# Mutations in a minibinder against thiamine phosphate synthase

The target was bacterial thiamine phosphate synthase.

Target sequence: MKSLDTTLYFITDSTCVPEERFLPVVEAACKGGATIIQLREKDKSTREYMKLAMATHEITARYGIPLIIDDRVDVALAIGAEGVHVGQSDMPVRLARKLMGADKIVGATTKTVPQALEAFEQGADYLGCGAIYPTTTHVNTVITPVETLK

Starting binder: DDDNPHYIRGAGFSFYLKPGPNPDPATLRNQIAIVTLILEVFRADLRRVLRNPDAQSPGAWRREVRQLRRQIRHLERIRRRLRRLLRRALQ

A model of the two together, with the target as the first chain:
């Protein structure tokens, strides 16, 4: 897990897609070349989210593509997902890293350079940034691996 | 939120879009491939629904057809946008 490829980051949303179409969409992403997949669900019970996460992981594991669970560290741990992504109102990065351990992926949403540096210090492997760097465009800050900021 | 310029939001997914003057053509080709495969999923489902009008109430059937057509048109727009970006990246 030291090498992380975020080149084509695919984020799911089941809101407008019934379950029978959702899993084929995930598989289409894997076949088409996604390098990392995030499962993102807002209004599911824990049991429903875990069920969908397990079914999704069965697909992503067949393609060797890491599955990232949004928000729910407990779900990520329970199903053995490859990582978790946390936002500013979710579990702090330091705690997410502690619970996930050294080998799992932790991503974080940040909006400023100080937040980005803090997230990396606390153990994030990549960032989902909304921040604009003073000398660059939006391009290099939306999904940022830790080695990019060195 | 749909305001983020770094995402393309589809029917059931978002892509991270690497914006900039010269996005990577290999990534764009993969994104086009993914959208094309997703279109095949939705188009196959639309064909199935259209061939089976009695599988559900007429109201439910019409709602599903309308939703599938809307989603297909949206995916087609996304693919056209990705193809434009690819053409610019190859110039």
């Amino acid at each position: 897990m030291k090498s992380l490829d975020t080149t084509l980051y695919f984020i799911t949303d089941s809101t407008c897609v019934p379950e029978e179409r959702f899993l084929p969409v995930v598989e289409a992403a894997c076949k088409g070349g996604a390098t990392i997949i995030q499962l993102r669900e807002k209004d599911k019970s824990t049991r429903e989210y875990m069920k969908l996460a397990m079914a999704t992981h069965e697909i992503t594991a067949r393609y060797g593509i890491p599955l990232i669970i949004d928000d729910r560290v407990d779900v990520a741990l329970a199903i053995g997902a490859e990582g978790v992504h946390v936002g500013q109102s979710d579990m702090p990065v330091r705690l997410a890293r502690k619970l996930m351990g050294a080998d799992k992926i932790v991503g974080a949403t940040t909006k400023t350079v100080p937040q980005a540096l803090e997230a990396f210090e606390q153990g994030a492997d990549y960032l989902g940034c909304g921040a604009i760097y003073p000398t660059t465009t939006h391009v290099n800050t939306v999904i940022t691996p830790v080695e990019t900021l060195k | 939120d749909d305001d983020n310029p770094h995402y393309i939001r589809g029917a059931g997914f978002s892509f991270y879009l690497k914006p900039g003057p010269n996005p990577d053509p290999a990534t764009l080709r993969n994104q086009i491939a993914i959208v094309t495969l997703i279109l095949e999923v939705f188009r196959a489902d639309l064909r199935r629904v259209l061939r089976n009008p009695d599988a559900q109430s007429p109201g439910a059937w019409r709602r599903e057809v309308r939703q599938l057509r809307r989603q297909i048109r949206h995916l087609e727009r996304i693919r056209r946008r990705l193809r434009r970006l690819l053409r610019r990246a190859l110039q």

Every structure and outcome here was predicted computationally, and none was measured at the bench.

## Ile34 to Val

Computed against the starting binder, the first template, Ile34 to Val was strongly negative for binding. From the binder's first helix, Ile34 had nestled among target Leu8, Phe10, Ala29, Gly32 and Ala34. Valine, one carbon shorter, kept only Ala29 and Gly32, and the binder shifted, suggesting an underfilled hydrophobic pocket.

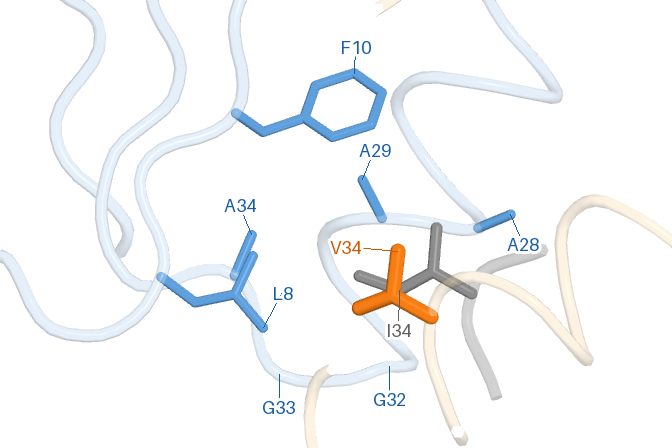
Ile34 to Val near target Leu8, Phe10, Ala29 and Gly32, with the old side chain gray, the new one orange and the target's residues blue. Here and below, any dashes link polar atoms that lie close in one sampled model; the text follows the consensus of the predictions, so the two can differ.

## His6 to Val

For His6 to Val, the prediction was weaker binding than the template's. Neither residue made lasting contact with the target from this loop. The binder moved, and its Phe15 lost target Leu8, but no local contact explained why.

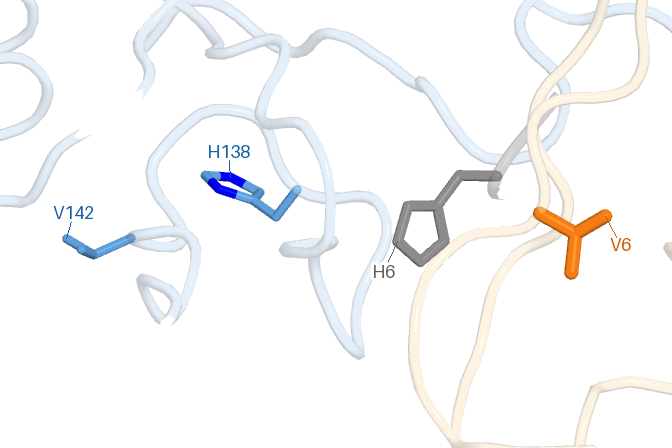
His6 to Val, with target His138 and Val142.

## Gln31 to Asp

With Gln31 to Asp, the modelled binder appeared to bind far less tightly than the template. Gln31, in the first helix, had rested against target Leu8, whereas the mutant could not be placed reliably. A carboxylate beside that leucine was probably costly to strip of water.

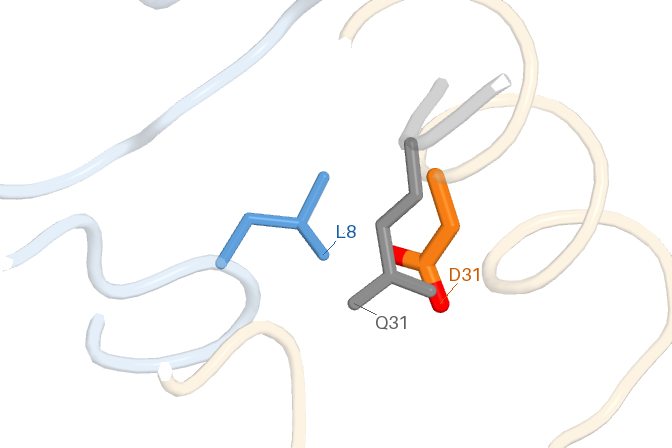
Gln31 to Asp beside target Leu8.

## Phe13 to His

In silico, Phe13 to His left affinity near the template's. Phe13, on the binder's second strand, had leaned on target Phe10. Histidine found no steady partner, but the binder shifted and formed new backbone hydrogen bonds to target Ile11 and Asp13, which may have compensated. The template kept phenylalanine.

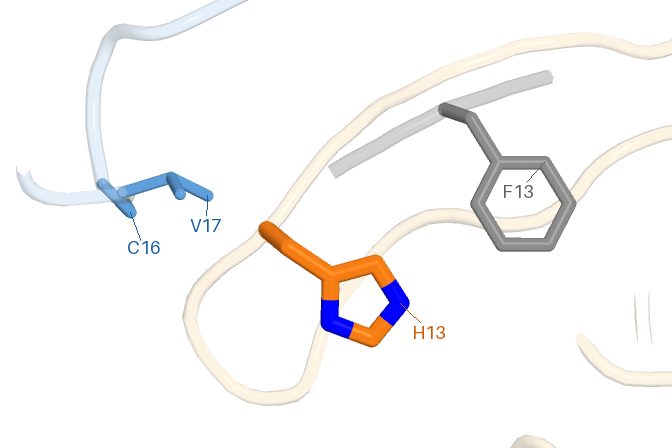
Phe13 to His near target Cys16 and Val17, with the old binder superposed on the new pose.

## Asn30 to Asp and Ile34 to Leu

When Asn30 to Asp and Ile34 to Leu were applied to the template, predicted binding fell sharply. Both helix positions lost target Leu8. Aspartate met target Lys31 instead, while leucine lay against target Phe10, Ala28 and Ala29. Leucine's branching may have fitted the pocket poorly, though neither mutation was tested alone.

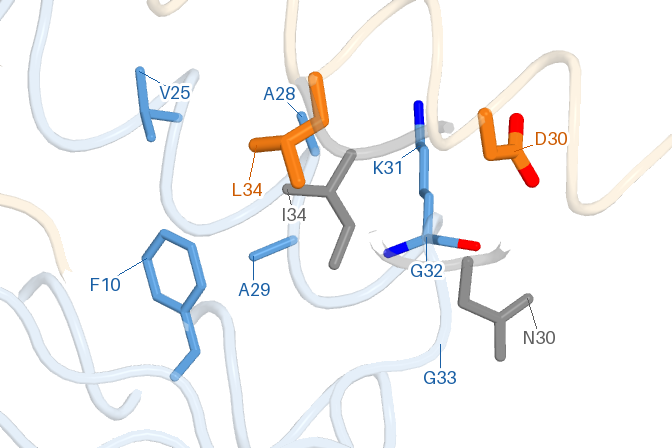
Asn30 to Asp and Ile34 to Leu, with target Phe10, Ala28, Ala29 and Lys31.

## Pro19 to Met and Ile38 to Tyr

Predicted binding after Pro19 to Met and Ile38 to Tyr was far worse than the template's, and no convincing complex emerged. The loop proline had only grazed target His138, while the helical isoleucine had fitted against target Phe10 and Val25. Crowding by tyrosine was plausible, but could not be separated from losing the proline.

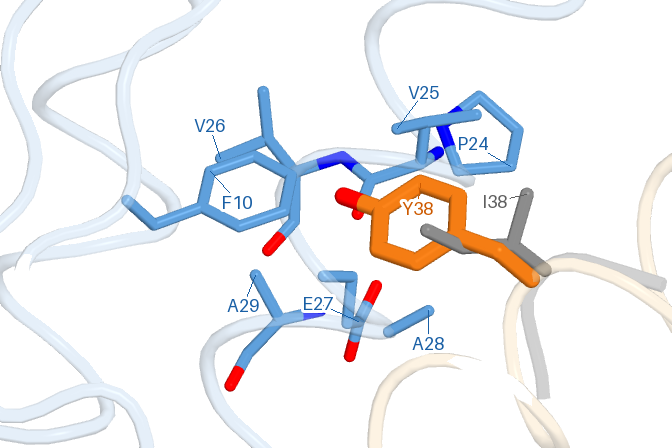
Ile38 to Tyr near target Phe10 and Val25, with the mutant superposed on the template's pose.

## Val41 to Gln

Computed against the template, Val41 to Gln was negative for binding. Glutamine still touched target Pro24, but along the same binder helix, Ile38 lost target Phe10 and Ile34 lost target Ala34. The longer, polar side chain may have unseated the helix.

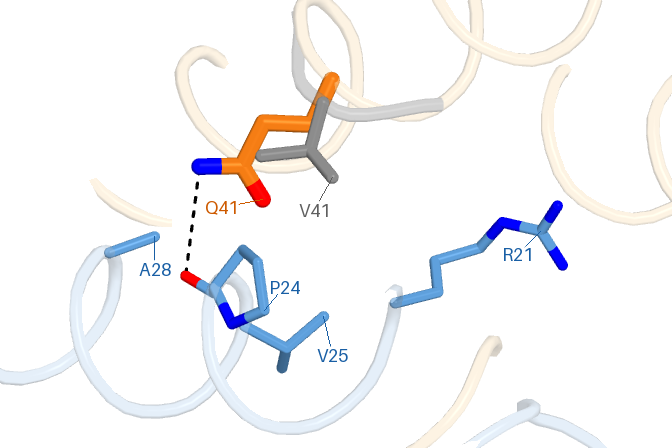
Val41 to Gln, with target Arg21, Pro24, Val25 and Ala28.

## Phe13 to Met and Val41 to Tyr

For Phe13 to Met with Val41 to Tyr, the prediction was much weaker binding than the template's. The original side chains had covered target Phe10 and Pro24, respectively. With both strand and helix altered, the mutant had no dependable placement, leaving the cause unresolved.

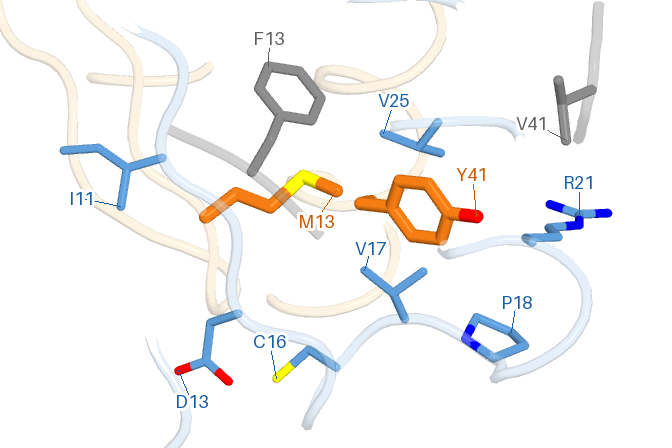
Phe13 to Met and Val41 to Tyr, with target Cys16, Val17, Arg21 and Val25.

## Tyr16 to Met and Val41 to Tyr

With Tyr16 to Met and Val41 to Tyr, the modelled binder appeared to bind less tightly than the template. Methionine kept the strand's backbone hydrogen bond to target Tyr9 and added packing against target Ile11, Thr141 and Ile143. The new tyrosine touched target Arg21 and Pro24 and hydrogen-bonded to the backbone of Glu20. However, binder Ile38 lost target Phe10, which perhaps outweighed these peripheral gains.

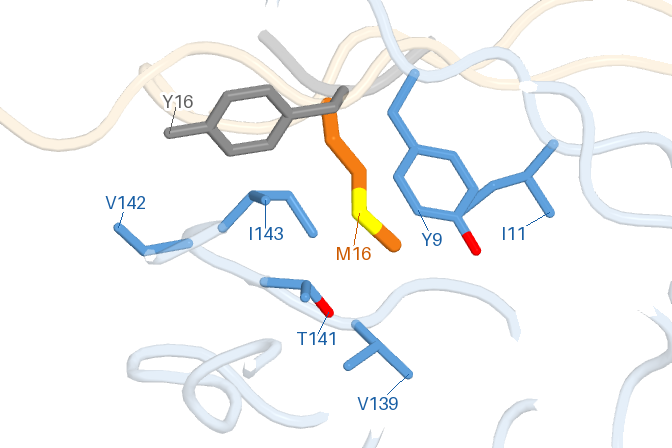
Tyr16 to Met, with target Tyr9, Ile11, Thr141 and Ile143.

## Phe13 to Arg

In silico, Phe13 to Arg lowered affinity far below the template's. Where phenylalanine had met target Phe10, arginine gave no trustworthy complex. Since histidine had been tolerated, arginine's charge and length seemed likelier causes than the mere loss of that contact.

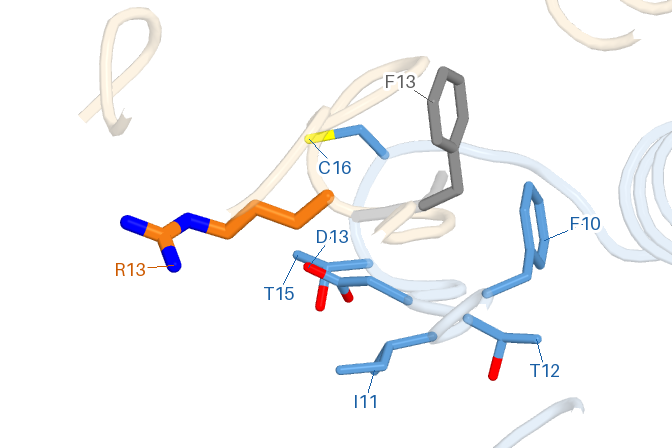
Phe13 to Arg near target Phe10, Thr12 and Asp13, with the mutant superposed on the template's pose.

## Phe15 to Thr

When Phe15 to Thr was applied to the template, predicted binding went down. On the binder's second strand, Phe15 had spanned target Leu8 and Phe10. Threonine reached only Phe10, and the binder shifted. It suits a strand, but was probably too small and polar to cover this patch.

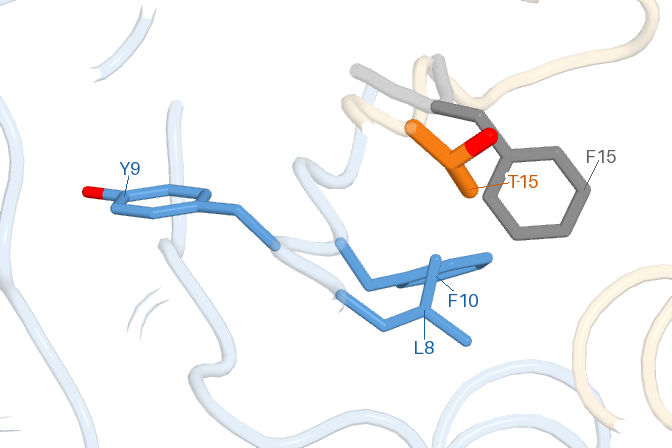
Phe15 to Thr, with target Leu8, Tyr9 and Phe10.

## Tyr7 to Glu and Ile34 to Thr

Predicted binding after Tyr7 to Glu and Ile34 to Thr was far worse than the template's, with no reliable arrangement of the chains. Tyr7, on the binder's first strand, had touched target Ile11, and Ile34 had filled the pocket beside target Leu8 and Phe10. A small, polar residue there was a likely liability, given the valine result, though glutamate could have contributed.

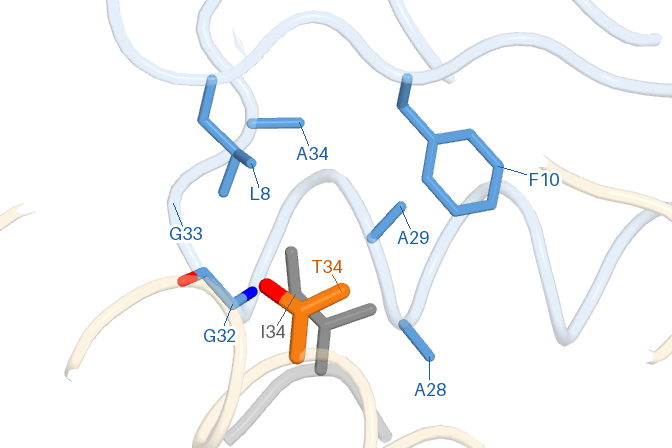
Ile34 to Thr, with target Leu8, Phe10, Ala29 and Gly32.

## Tyr16 to His and Gln31 to Ala

Computed against the template, Tyr16 to His with Gln31 to Ala was positive for binding, and this mutant became the template. Histidine retained the backbone hydrogen bond to target Tyr9 and reached target Thr141 and Ile143. Alanine only brushed target Leu8, which binder Leu17 now contacted, while binder Lys18 gained a backbone hydrogen bond to target Thr7. A smaller residue on the helix may have let the strands pair further, but neither mutation could be credited alone.

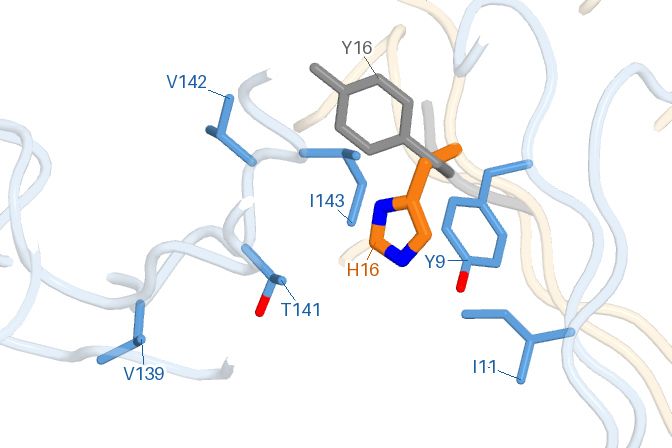
Tyr16 to His, with target Tyr9, Thr141 and Ile143.

## Lys18 to Glu

For Lys18 to Glu, the prediction was no real difference from the new template. Both loop residues lay against target Thr7 and hydrogen-bonded to it backbone to backbone, which probably explained the indifference to charge. Lysine stayed.

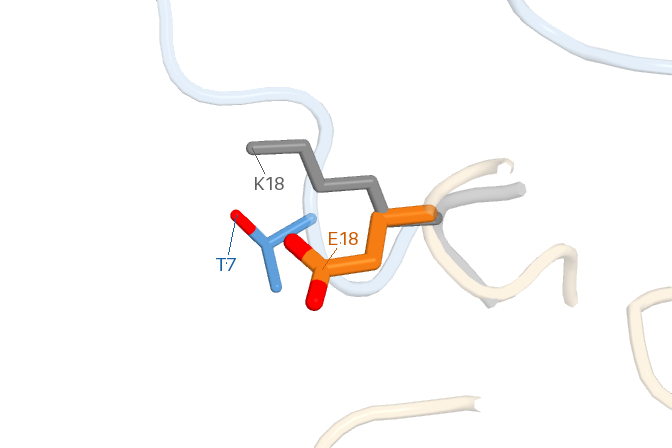
Lys18 to Glu beside target Thr7.

## Ala11 to Pro

With Ala11 to Pro, the modelled binder appeared to bind more tightly, and the mutation joined the template. Both residues merely skimmed target Val17, and binder Asp45 lost its packing against target Arg21, so contacts did not explain the gain. Proline may have stiffened the loop leading into the second strand.

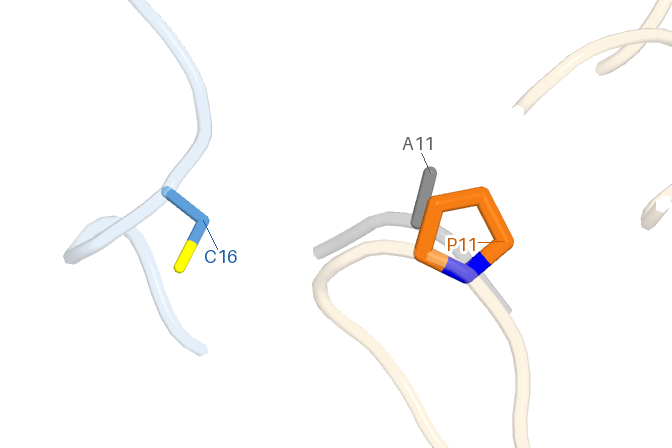
Ala11 to Pro beside target Cys16.

## Leu37 to Ala and Arg48 to Glu

In silico, Leu37 to Ala with Arg48 to Glu lowered affinity relative to the updated template. On the first helix, leucine had reached target Ala28 and Lys31, but alanine kept only Ala28. Arginine had lightly touched target Glu20, whereas glutamate had no lasting partner. Lost packing, charge repulsion or both may have been responsible.

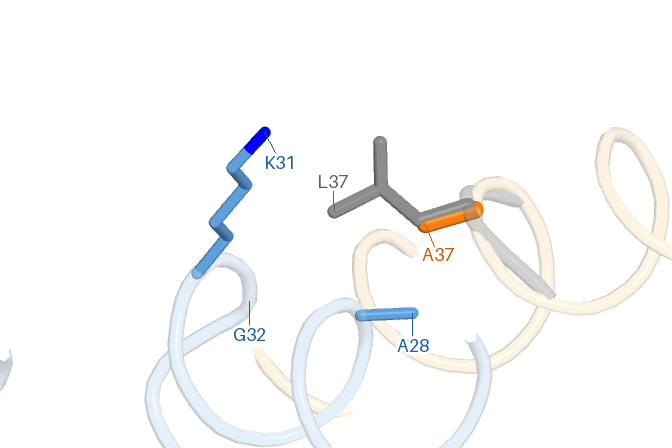
Leu37 to Ala, with target Ala28, Lys31 and Gly32.

## Phe42 to Gln

When Phe42 to Gln was applied to the template, predicted binding stayed about flat. At this helix position, glutamine lay against target Arg21 as the ring had, and added a hydrogen bond to it, perhaps offsetting the lost aromatic surface. Phenylalanine was retained.

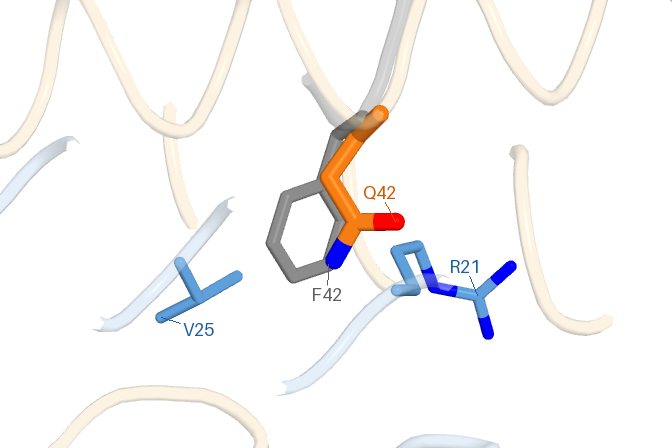
Phe42 to Gln, with target Arg21 and Val25.

## Ala11 to Pro, Tyr16 to His and Gln31 to Ala together

The best design carried these three mutations. It had a confidently modelled interface and was predicted to bind far better than the starting binder.

Final binder: DDDNPHYIRGPGFSFHLKPGPNPDPATLRNAIAIVTLILEVFRADLRRVLRNPDAQSPGAWRREVRQLRRQIRHLERIRRRLRRLLRRALQ

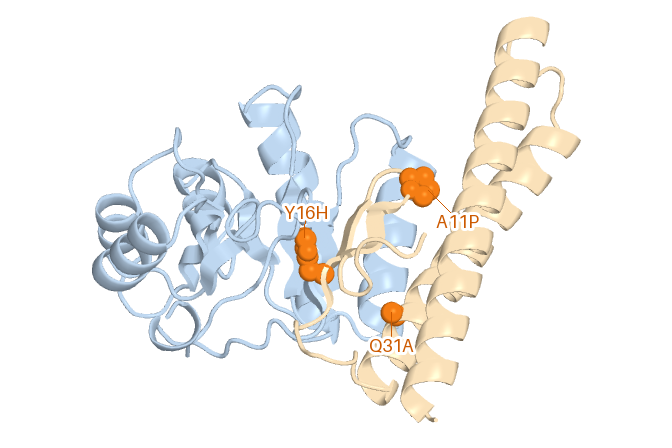
The final complex, with the target pale blue, the binder pale orange and the mutated side chains as orange spheres.

The predictions favored a binder that paired with the target's strand and enclosed target Leu8 and Phe10 in hydrophobic side chains. Binder Gly12, Ser14, His16 and Lys18 supplied the backbone hydrogen bonds, and Phe13, Phe15 and Leu17 the strand's packing. On the binder's helix, isoleucine fared best at 34, supported by aliphatic Ile38, Leu37 and Val41. Proline at 11 was favored, as was histidine at 16 together with alanine at 31. Binder Phe42 and Asp45 met target Arg21 through packing and a salt bridge, respectively.

The modelled binder tolerated histidine at 13, glutamate at 18 and glutamine at 42. The predictions argued against smaller residues at 15 or 34, arginine at 13, aspartate at 31 and glutamine at 41. Leucine at 34, alanine at 37 and tyrosine at 38 or 41 also looked unfavorable, though only on the evidence of double mutants.